Mutating a minibinder against a four-helix bundle copper-binding protein

An isoleucine stands out on this face of the target, a branched hydrophobic side chain on a helical surface crowded with charges. The target is a four-helix bundle copper-binding protein from the PVC group, and the binder is a helical miniprotein of 67 residues.

Target sequence: MIGAHPKKPIFKQDALENLIDTLYECSEACNTCADACLGEKDVNNVVRCIRTCIDCTDICQTTARASSRQTEVDPEILRALVQACRTACESCASECDKHSAHMDHCRICAEVCRRCADTCHSFMI

Starting binder sequence: SVRRIYAIGARMARRRFGEEGENVMEDARRAFLRRLAADDADDGRSLSFRAFAYFYEAFRALEEEYS

In silico complex, binder last:
């Protein structure tokens, strides 16, 4: 008996589609936040924010692309990617929150990252 | 990038709020493009940030209306 047979869906389609869209949204938020940080007068204050946003962008986009593939799905790899997204989003939200009172791009990014982390968590339960 | 993020938003809005939510996000895209063409809302920030911020505000407004 093959556990990965196409007749046995591993993930609910609606939950998977919501995850993919949320990951792309978060990737875009982090990408635009990192770019906006480069435009700040004192870039040195936001170096960690830039790096965290760049990492979160890449991790979320990679996971969204992997989640979009429906043939020969490896659920262990997908779950590991989703957990990495949760971790990256939580870290990014925490870092962006240090700047959210004064930088709208950091406030928006932190809010999107928190919602994405919640979506990743819910998907794994 | 503008086209993609609003397409994603329209799908997310349809899933949570139905066709009305989808239409709101499609209307938001058109409104953003009109403001960009008019150059009357240029605040010196990058196009990417402006596009995403406008998208985010529209989606948050939907969530508040349906909460």
């Amino acid at each position: 008996m093959i556990g990965a047979h196409p007749k046995k869906p591993i993930f609910k389609q609606d939950a998977l589609e919501n995850l993919i869209d949320t990951l792309y949204e978060c990737s875009e938020a982090c990408n635009t936040c990192a770019d906006a940080c480069l435009g700040e007068k004192d870039v040195n204050n936001v170096v960690r924010c830039i790096r965290t946003c760049i990492d979160c962008t890449d991790i979320c986009q990679t996971t969204a692309r992997a989640s979009s593939r429906q043939t020969e799905v490896d659920p262990e790899i997908l779950r590991a990617l989703v957990q990495a997204c949760r971790t990256a989003c939580e870290s990014c939200a925490s870092e962006c929150d240090k700047h959210s009172a004064h930088m709208d791009h950091c406030r928006i990014c932190a809010e999107v990252c928190r919602r994405c982390a919640d979506t990743c968590h819910s998907f794994m339960i | 990038s503008v086209r993609r993020i609003y397409a994603i938003g329209a799908r997310m809005a349809r899933r949570r709020f139905g066709e009305e939510g989808e239409n709101v996000m499609e209307d938001a895209r058109r409104a953003f493009l009109r403001r960009l063409a008019a150059d009357d809302a240029d605040d010196g920030r990058s196009l990417s940030f402006r596009a995403f911020a406008y998208f985010y505000e529209a989606f948050r407004a939907l969530e508040e209306e349906y909460s």

Every structure and outcome here is a prediction, and no binding has been measured.

The isoleucine is the target's Ile108, which forms a small hydrophobic patch with Val112 and Ala29. Alongside runs an acidic stripe of Glu17, Asp21, Glu25 and Glu28. The binder lays its first helix along the stripe and its third over the patch. Each round mutates the parent sequence, meaning the best design so far.

Round 1. Phe49 to Trp with Tyr56 to Leu scores far below the parent sequence. Both aromatics sit on the binder's third helix, Phe49 against the target's His105 and Ile108, and Tyr56 against Ile108, Val112 and Glu111, with a hydrogen bond to the last. Leucine cannot make that bond and tryptophan needs more room, but the variant has no reliable docking to show which matters.

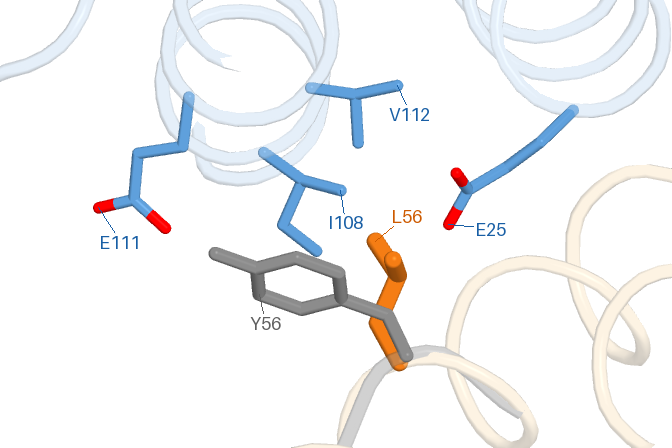
Tyr56 to Leu, overlaid on the parent's pose near target Ile108, Glu111 and Val112, with the old side chain gray, the new one orange and target residues blue. Throughout, dashed lines are the polar contacts of just the one model drawn; the text counts only contacts that most of the models share.

Round 2. Met12 to Gln with Arg15 to His also lands far below the parent. On the binder's first helix, Met12 lies against the target's Asp21 and Glu25, while Arg15 rests on Glu17 and Asn18 and forms a salt bridge with Asp21. Histidine is shorter and mostly neutral, so losing that bridge may help explain why the complex becomes uncertain.

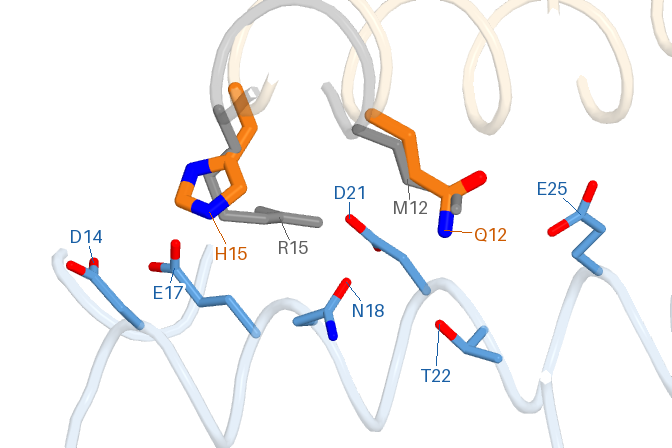
Met12 to Gln and Arg15 to His, with target Glu17, Asn18, Asp21 and Glu25.

Round 3. Arg15 to Gln and Tyr56 to His together score far below the parent. Glutamine offers no charge to the target's Asp21, and histidine is a smaller, more polar cover for Ile108 and Val112. With both binder helices altered and no dependable placement, either mutation could be responsible.

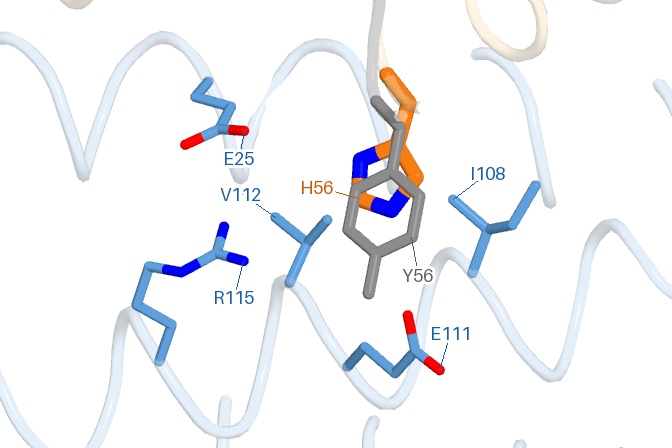
Tyr56 to His, with target Ile108, Glu111 and Val112.

Round 4. With Arg4 to Met and Ala53 to Leu, the design falls far below the parent. Binder Arg4 only grazes the target's Glu28, and Ala53 only grazes Ile108, so these contacts hardly explain the loss of a defined docking. Perhaps the charge helps at a distance, or leucine crowds the neighbouring aromatics.

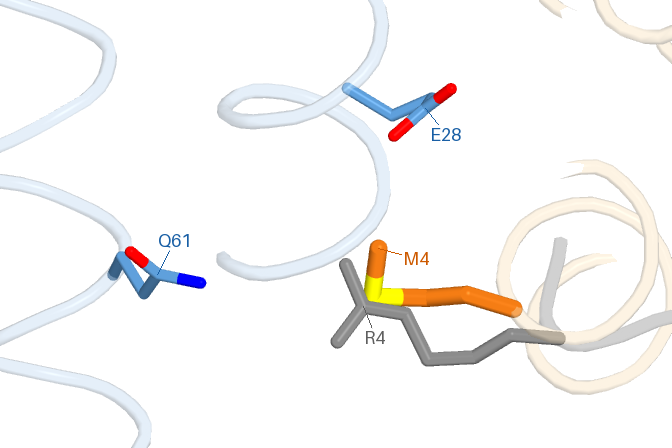
Arg4 to Met, overlaid on the parent's pose, with target Glu28 and Gln61.

Round 5. Arg16 to Tyr plus Phe55 to Met scores far below the parent. Binder Arg16 sits close to the target's Arg115, a repulsion one might expect to be worth removing, while Phe55 on the third helix leans on Glu25. Any relief may be outweighed by trading a rigid ring for a flexible chain, though the variant cannot be placed well enough to tell.

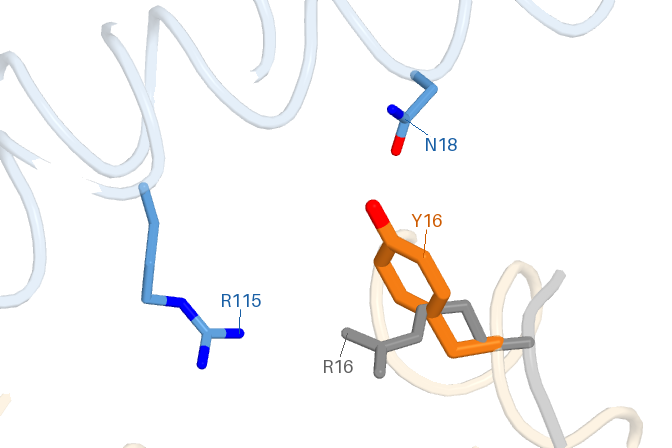
Arg16 to Tyr, overlaid on the parent's pose, with target Asn18 and Arg115.

Round 6. Ile8 to Lys and Arg60 to Val put the design far below the parent. Ile8, on the first helix, nestles against the target's Asp21 and Tyr24, and Arg60, on the third, is another positive charge near Arg115. Both changes look sensible electrostatically, yet no clear complex emerges. Lysine may fill the isoleucine's space poorly, and valine is a weak helix former.

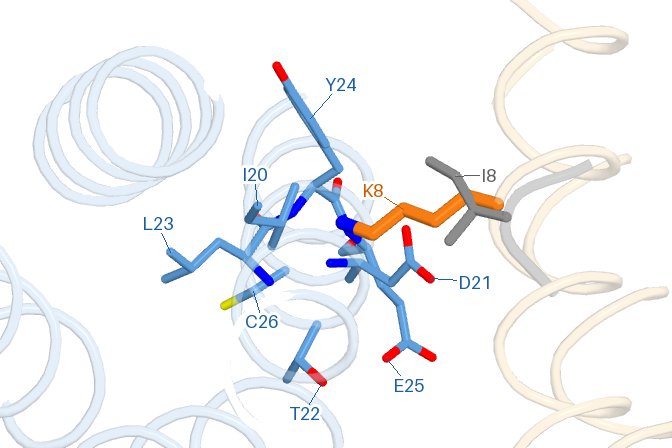
Ile8 to Lys, overlaid on the parent's pose, with target Asp21, Tyr24 and Glu25.

Round 7. Arg15 to His, now paired with Phe52 to Met, scores far below the parent. Binder Phe52 is central, reaching the target's Glu25, Glu28 and Ala29 on one helix and Ile108 and Val112 on another. Methionine may span that gap less well than a flat ring, but the Arg15 salt bridge is also at stake, and the docking is too uncertain to separate them.

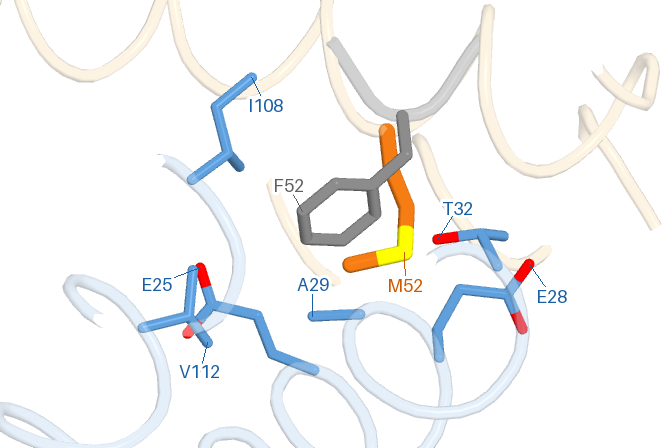
Phe52 to Met, overlaid on the parent's pose, with target Glu25, Glu28, Ala29, Ile108 and Val112.

Round 8. Ile8 to Tyr with Tyr56 to Leu comes in far below the parent. A bulky ring replaces the compact side chain against the target's Asp21 and Tyr24, and position 56 again gives up its ring and hydroxyl beside Glu111. The binder has no settled position, and since both Leu56 variants carry a second mutation, leucine remains only a suspect.

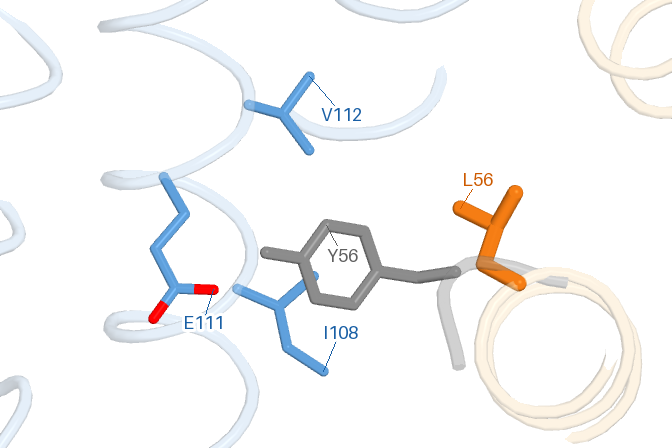
Tyr56 to Leu, overlaid on the parent's pose, with target Ile108, Glu111 and Val112.

Round 9. Phe49 to Met and Phe52 to Glu score far below the parent. The binder loses two rings that cover the target's Ile108, and no convincing complex remains. Glutamate at 52 would bury a negative charge beside the target's Glu25 and Glu28, a likely penalty.

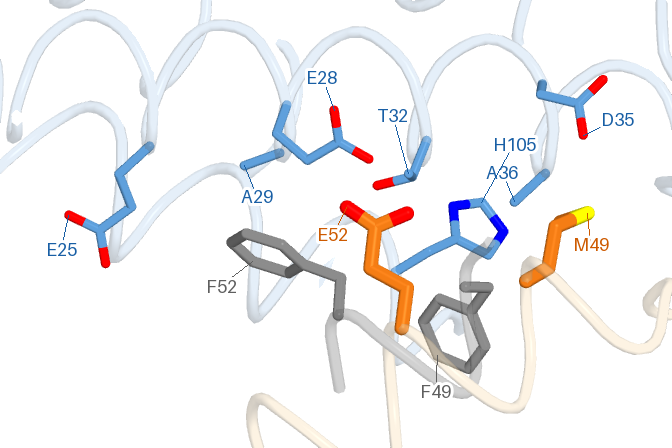
Phe52 to Glu and Phe49 to Met, overlaid on the parent's pose, with target Glu25, Glu28, Ala29 and His105.

Round 10. Gly9 to Phe with Asp39 to Gly scores far above the parent, and both mutations are carried forward. Gly9 makes no lasting contact from the first helix, whereas Phe9 lies against the target's Glu25. Binder Ile8 also gains Glu28, while Tyr56 stops packing against Glu111 but keeps its hydrogen bond. The ring plausibly fills a gap and steadies the helix. Loop position 39 has no persistent target contact either way, but glycine could ease the turn, so the credit cannot be assigned.

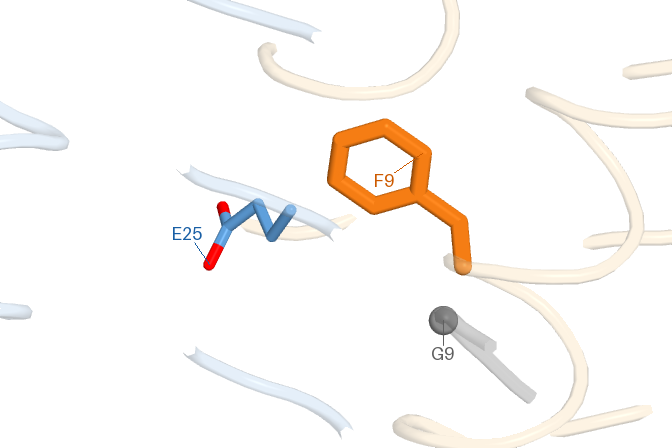
Gly9 to Phe, with target Glu25.

Round 11. Arg11 to Lys plus Arg16 to Asp scores far below the new parent. Binder Lys11 keeps the salt bridge to the target's Asp21 but loses arginine's packing there. Asp16 ends the repulsion with Arg115 without forming a stable contact, and binder Phe52 slips off Glu25. The poorer packing may be costly, as may a negative charge on the helix facing the acidic stripe.

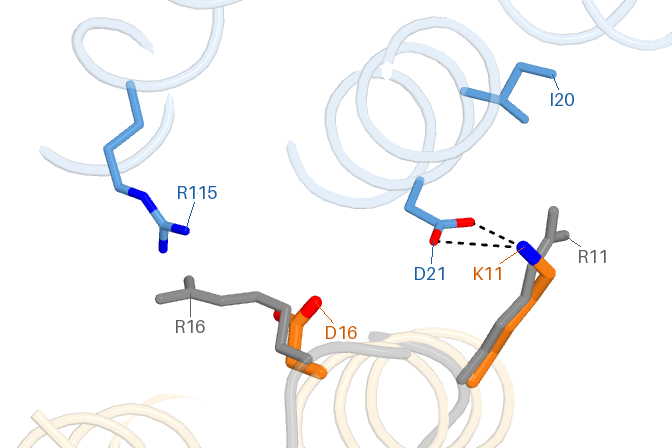
Arg11 to Lys and Arg16 to Asp, with target Asp21 and Arg115.

Round 12. Phe9 to Ile and Ala53 to Val drop the design far below the parent. The binder gives up the ring on the target's Glu25 and adds bulk beside Ile108, and its placement becomes unreliable. Both new residues branch near the backbone, which can be awkward in a helix. As in round 4, crowding at 53 is possible.

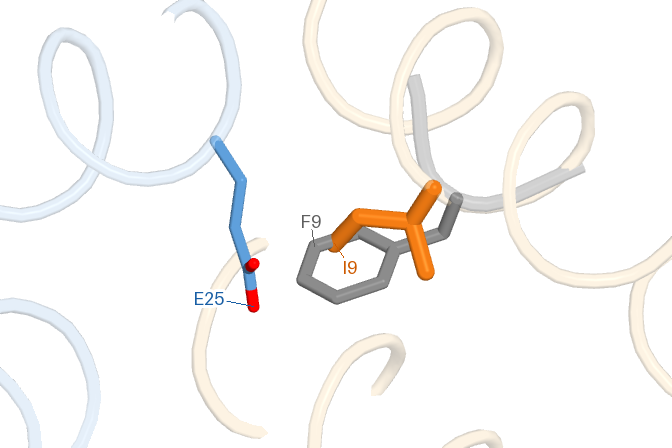
Phe9 to Ile, overlaid on the parent's pose, with target Glu25.

Round 13. Met12 to Lys with Ser46 to Pro scores above the parent, and the pair is kept. Lys12 packs against the target's Asp21 as methionine does, and adds a salt bridge to Glu25. In the binder's loop, Pro46 trades serine's hydrogen bond to Asp35 for packing on Asp35 and Ala36, and neighbouring Arg45 gains a hydrogen bond to the target's His105. Better charge pairing and a stiffer loop are both reasonable explanations.

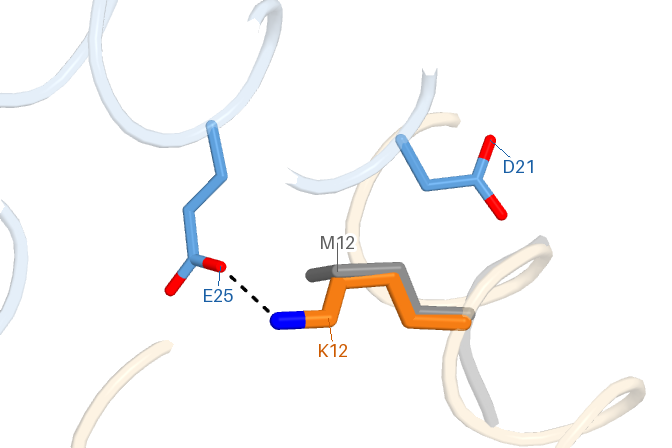
Met12 to Lys, with target Asp21 and Glu25.

Round 14. Arg45 to Ser with Tyr56 to Trp scores about level with the parent, which stays unchanged. Ser45 loses the hydrogen bond to the target's His105. Trp56 covers Ile108, Val112 and Glu111 without tyrosine's hydrogen bond, and binder Glu57 loses its salt bridge to Arg107. These polar contacts seem dispensable, or else the larger ring compensates.

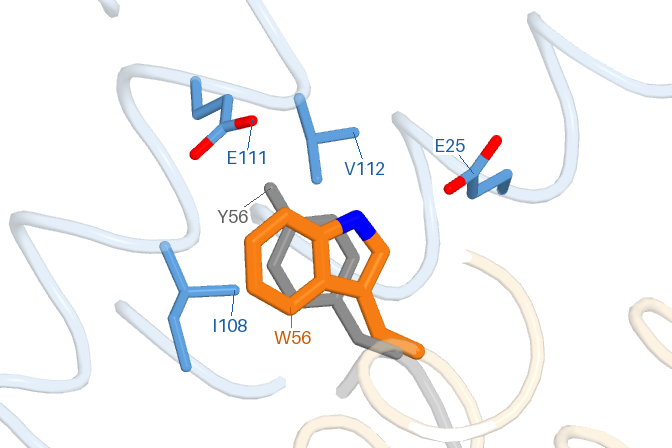
Tyr56 to Trp, with target Ile108, Glu111 and Val112.

Round 15. Ser48 to Ala and Ala58 to Val score much the same as the parent and are not adopted. On the third helix, Ser48 brushes the target's Thr32 and Asp35, and alanine brushes only Thr32. Position 58 makes no consistent contact with either side chain, so little changes at the interface.

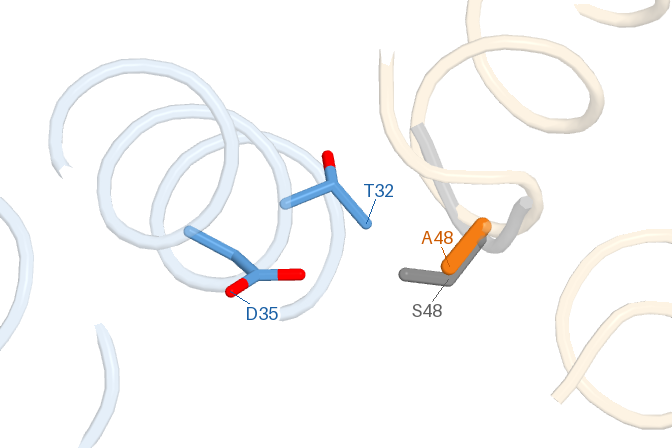
Ser48 to Ala, with target Thr32 and Asp35.

Round 16. Arg15 to Leu with Arg45 to Asp scores below the parent. Binder Leu15 still rests on the target's Glu17 and Asn18, but gives up the salt bridges that arginine now makes to both Glu17 and Asp21. Asp45 keeps only a glancing contact with His105. Since round 14 tolerates losing Arg45, the missing bridges are the likelier cause.

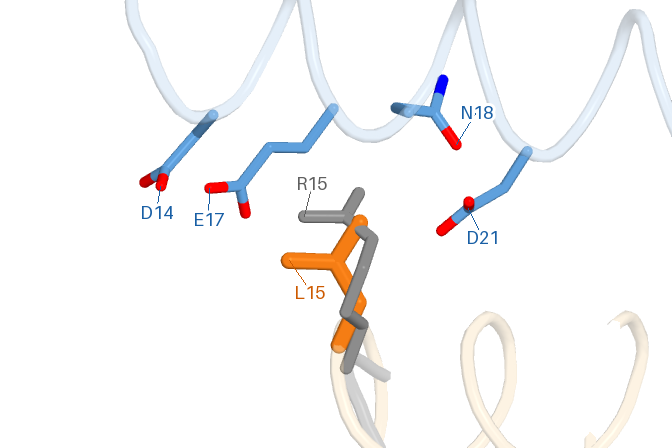
Arg15 to Leu, with target Glu17, Asn18 and Asp21.

Round 17. Arg45 to Glu and Phe49 to Tyr score roughly level with the parent and are left aside. Binder Glu45 loses the bond to the target's His105 and sits near the like-charged Glu40. Tyr49 keeps Ala36 and His105 but lets go of Thr32 and Ile108, which Phe49 touches in this parent. The contacts do not explain why this costs so little.

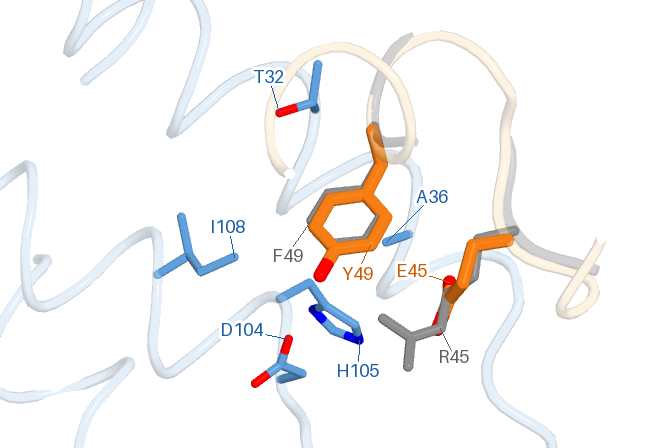
Phe49 to Tyr and Arg45 to Glu, with target Thr32, Ala36, His105 and Ile108.

The best design is the round 13 sequence, carrying Gly9 to Phe, Met12 to Lys, Asp39 to Gly and Ser46 to Pro. It scores far above the start, and its interface is predicted with confidence.

Final binder sequence: SVRRIYAIFARKARRRFGEEGENVMEDARRAFLRRLAAGDADDGRPLSFRAFAYFYEAFRALEEEYS

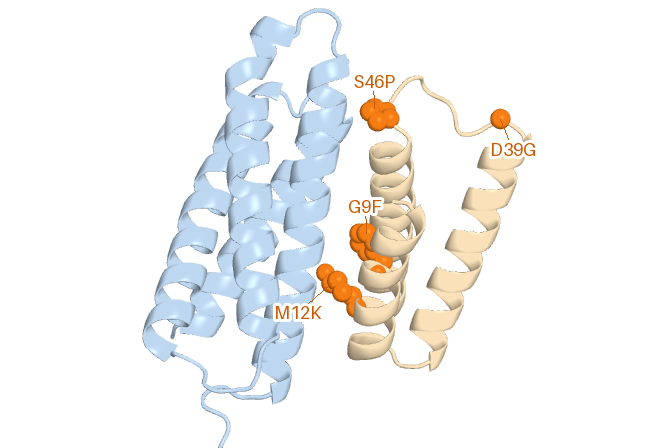
The final complex, with the target pale blue, the binder pale orange and the side chains that differ from the start as orange spheres.

Every round changes two residues, so single-position preferences are inferences. Along the target's acidic stripe, the predictions favor long, positive side chains from the binder's first helix: Arg4 for Glu28, Arg11 for Asp21, Lys12 for Glu25, and Arg15 for Glu17 and Asp21. They also favor hydrophobic packing among those charges, from Ile5, Ile8 and Phe9.

Over the target's Ile108 and Val112, they favor aromatics on the third helix. Binder Phe52 spans both target helices, flanked by Phe or Tyr at 49 and Tyr or Trp at 56. Pro46 fits against the target's Asp35 and Ala36, while binder positions 45, 48 and 58 appear forgiving.

The changes to avoid, on these predictions, are removing the charge at 15, replacing the third helix's rings with smaller or acidic side chains, and enlarging Ala53. Binder Arg16 and Arg60 remain near the target's Arg115, but every variant replacing either scores far below its parent, so an apparent repulsion is not enough reason to mutate.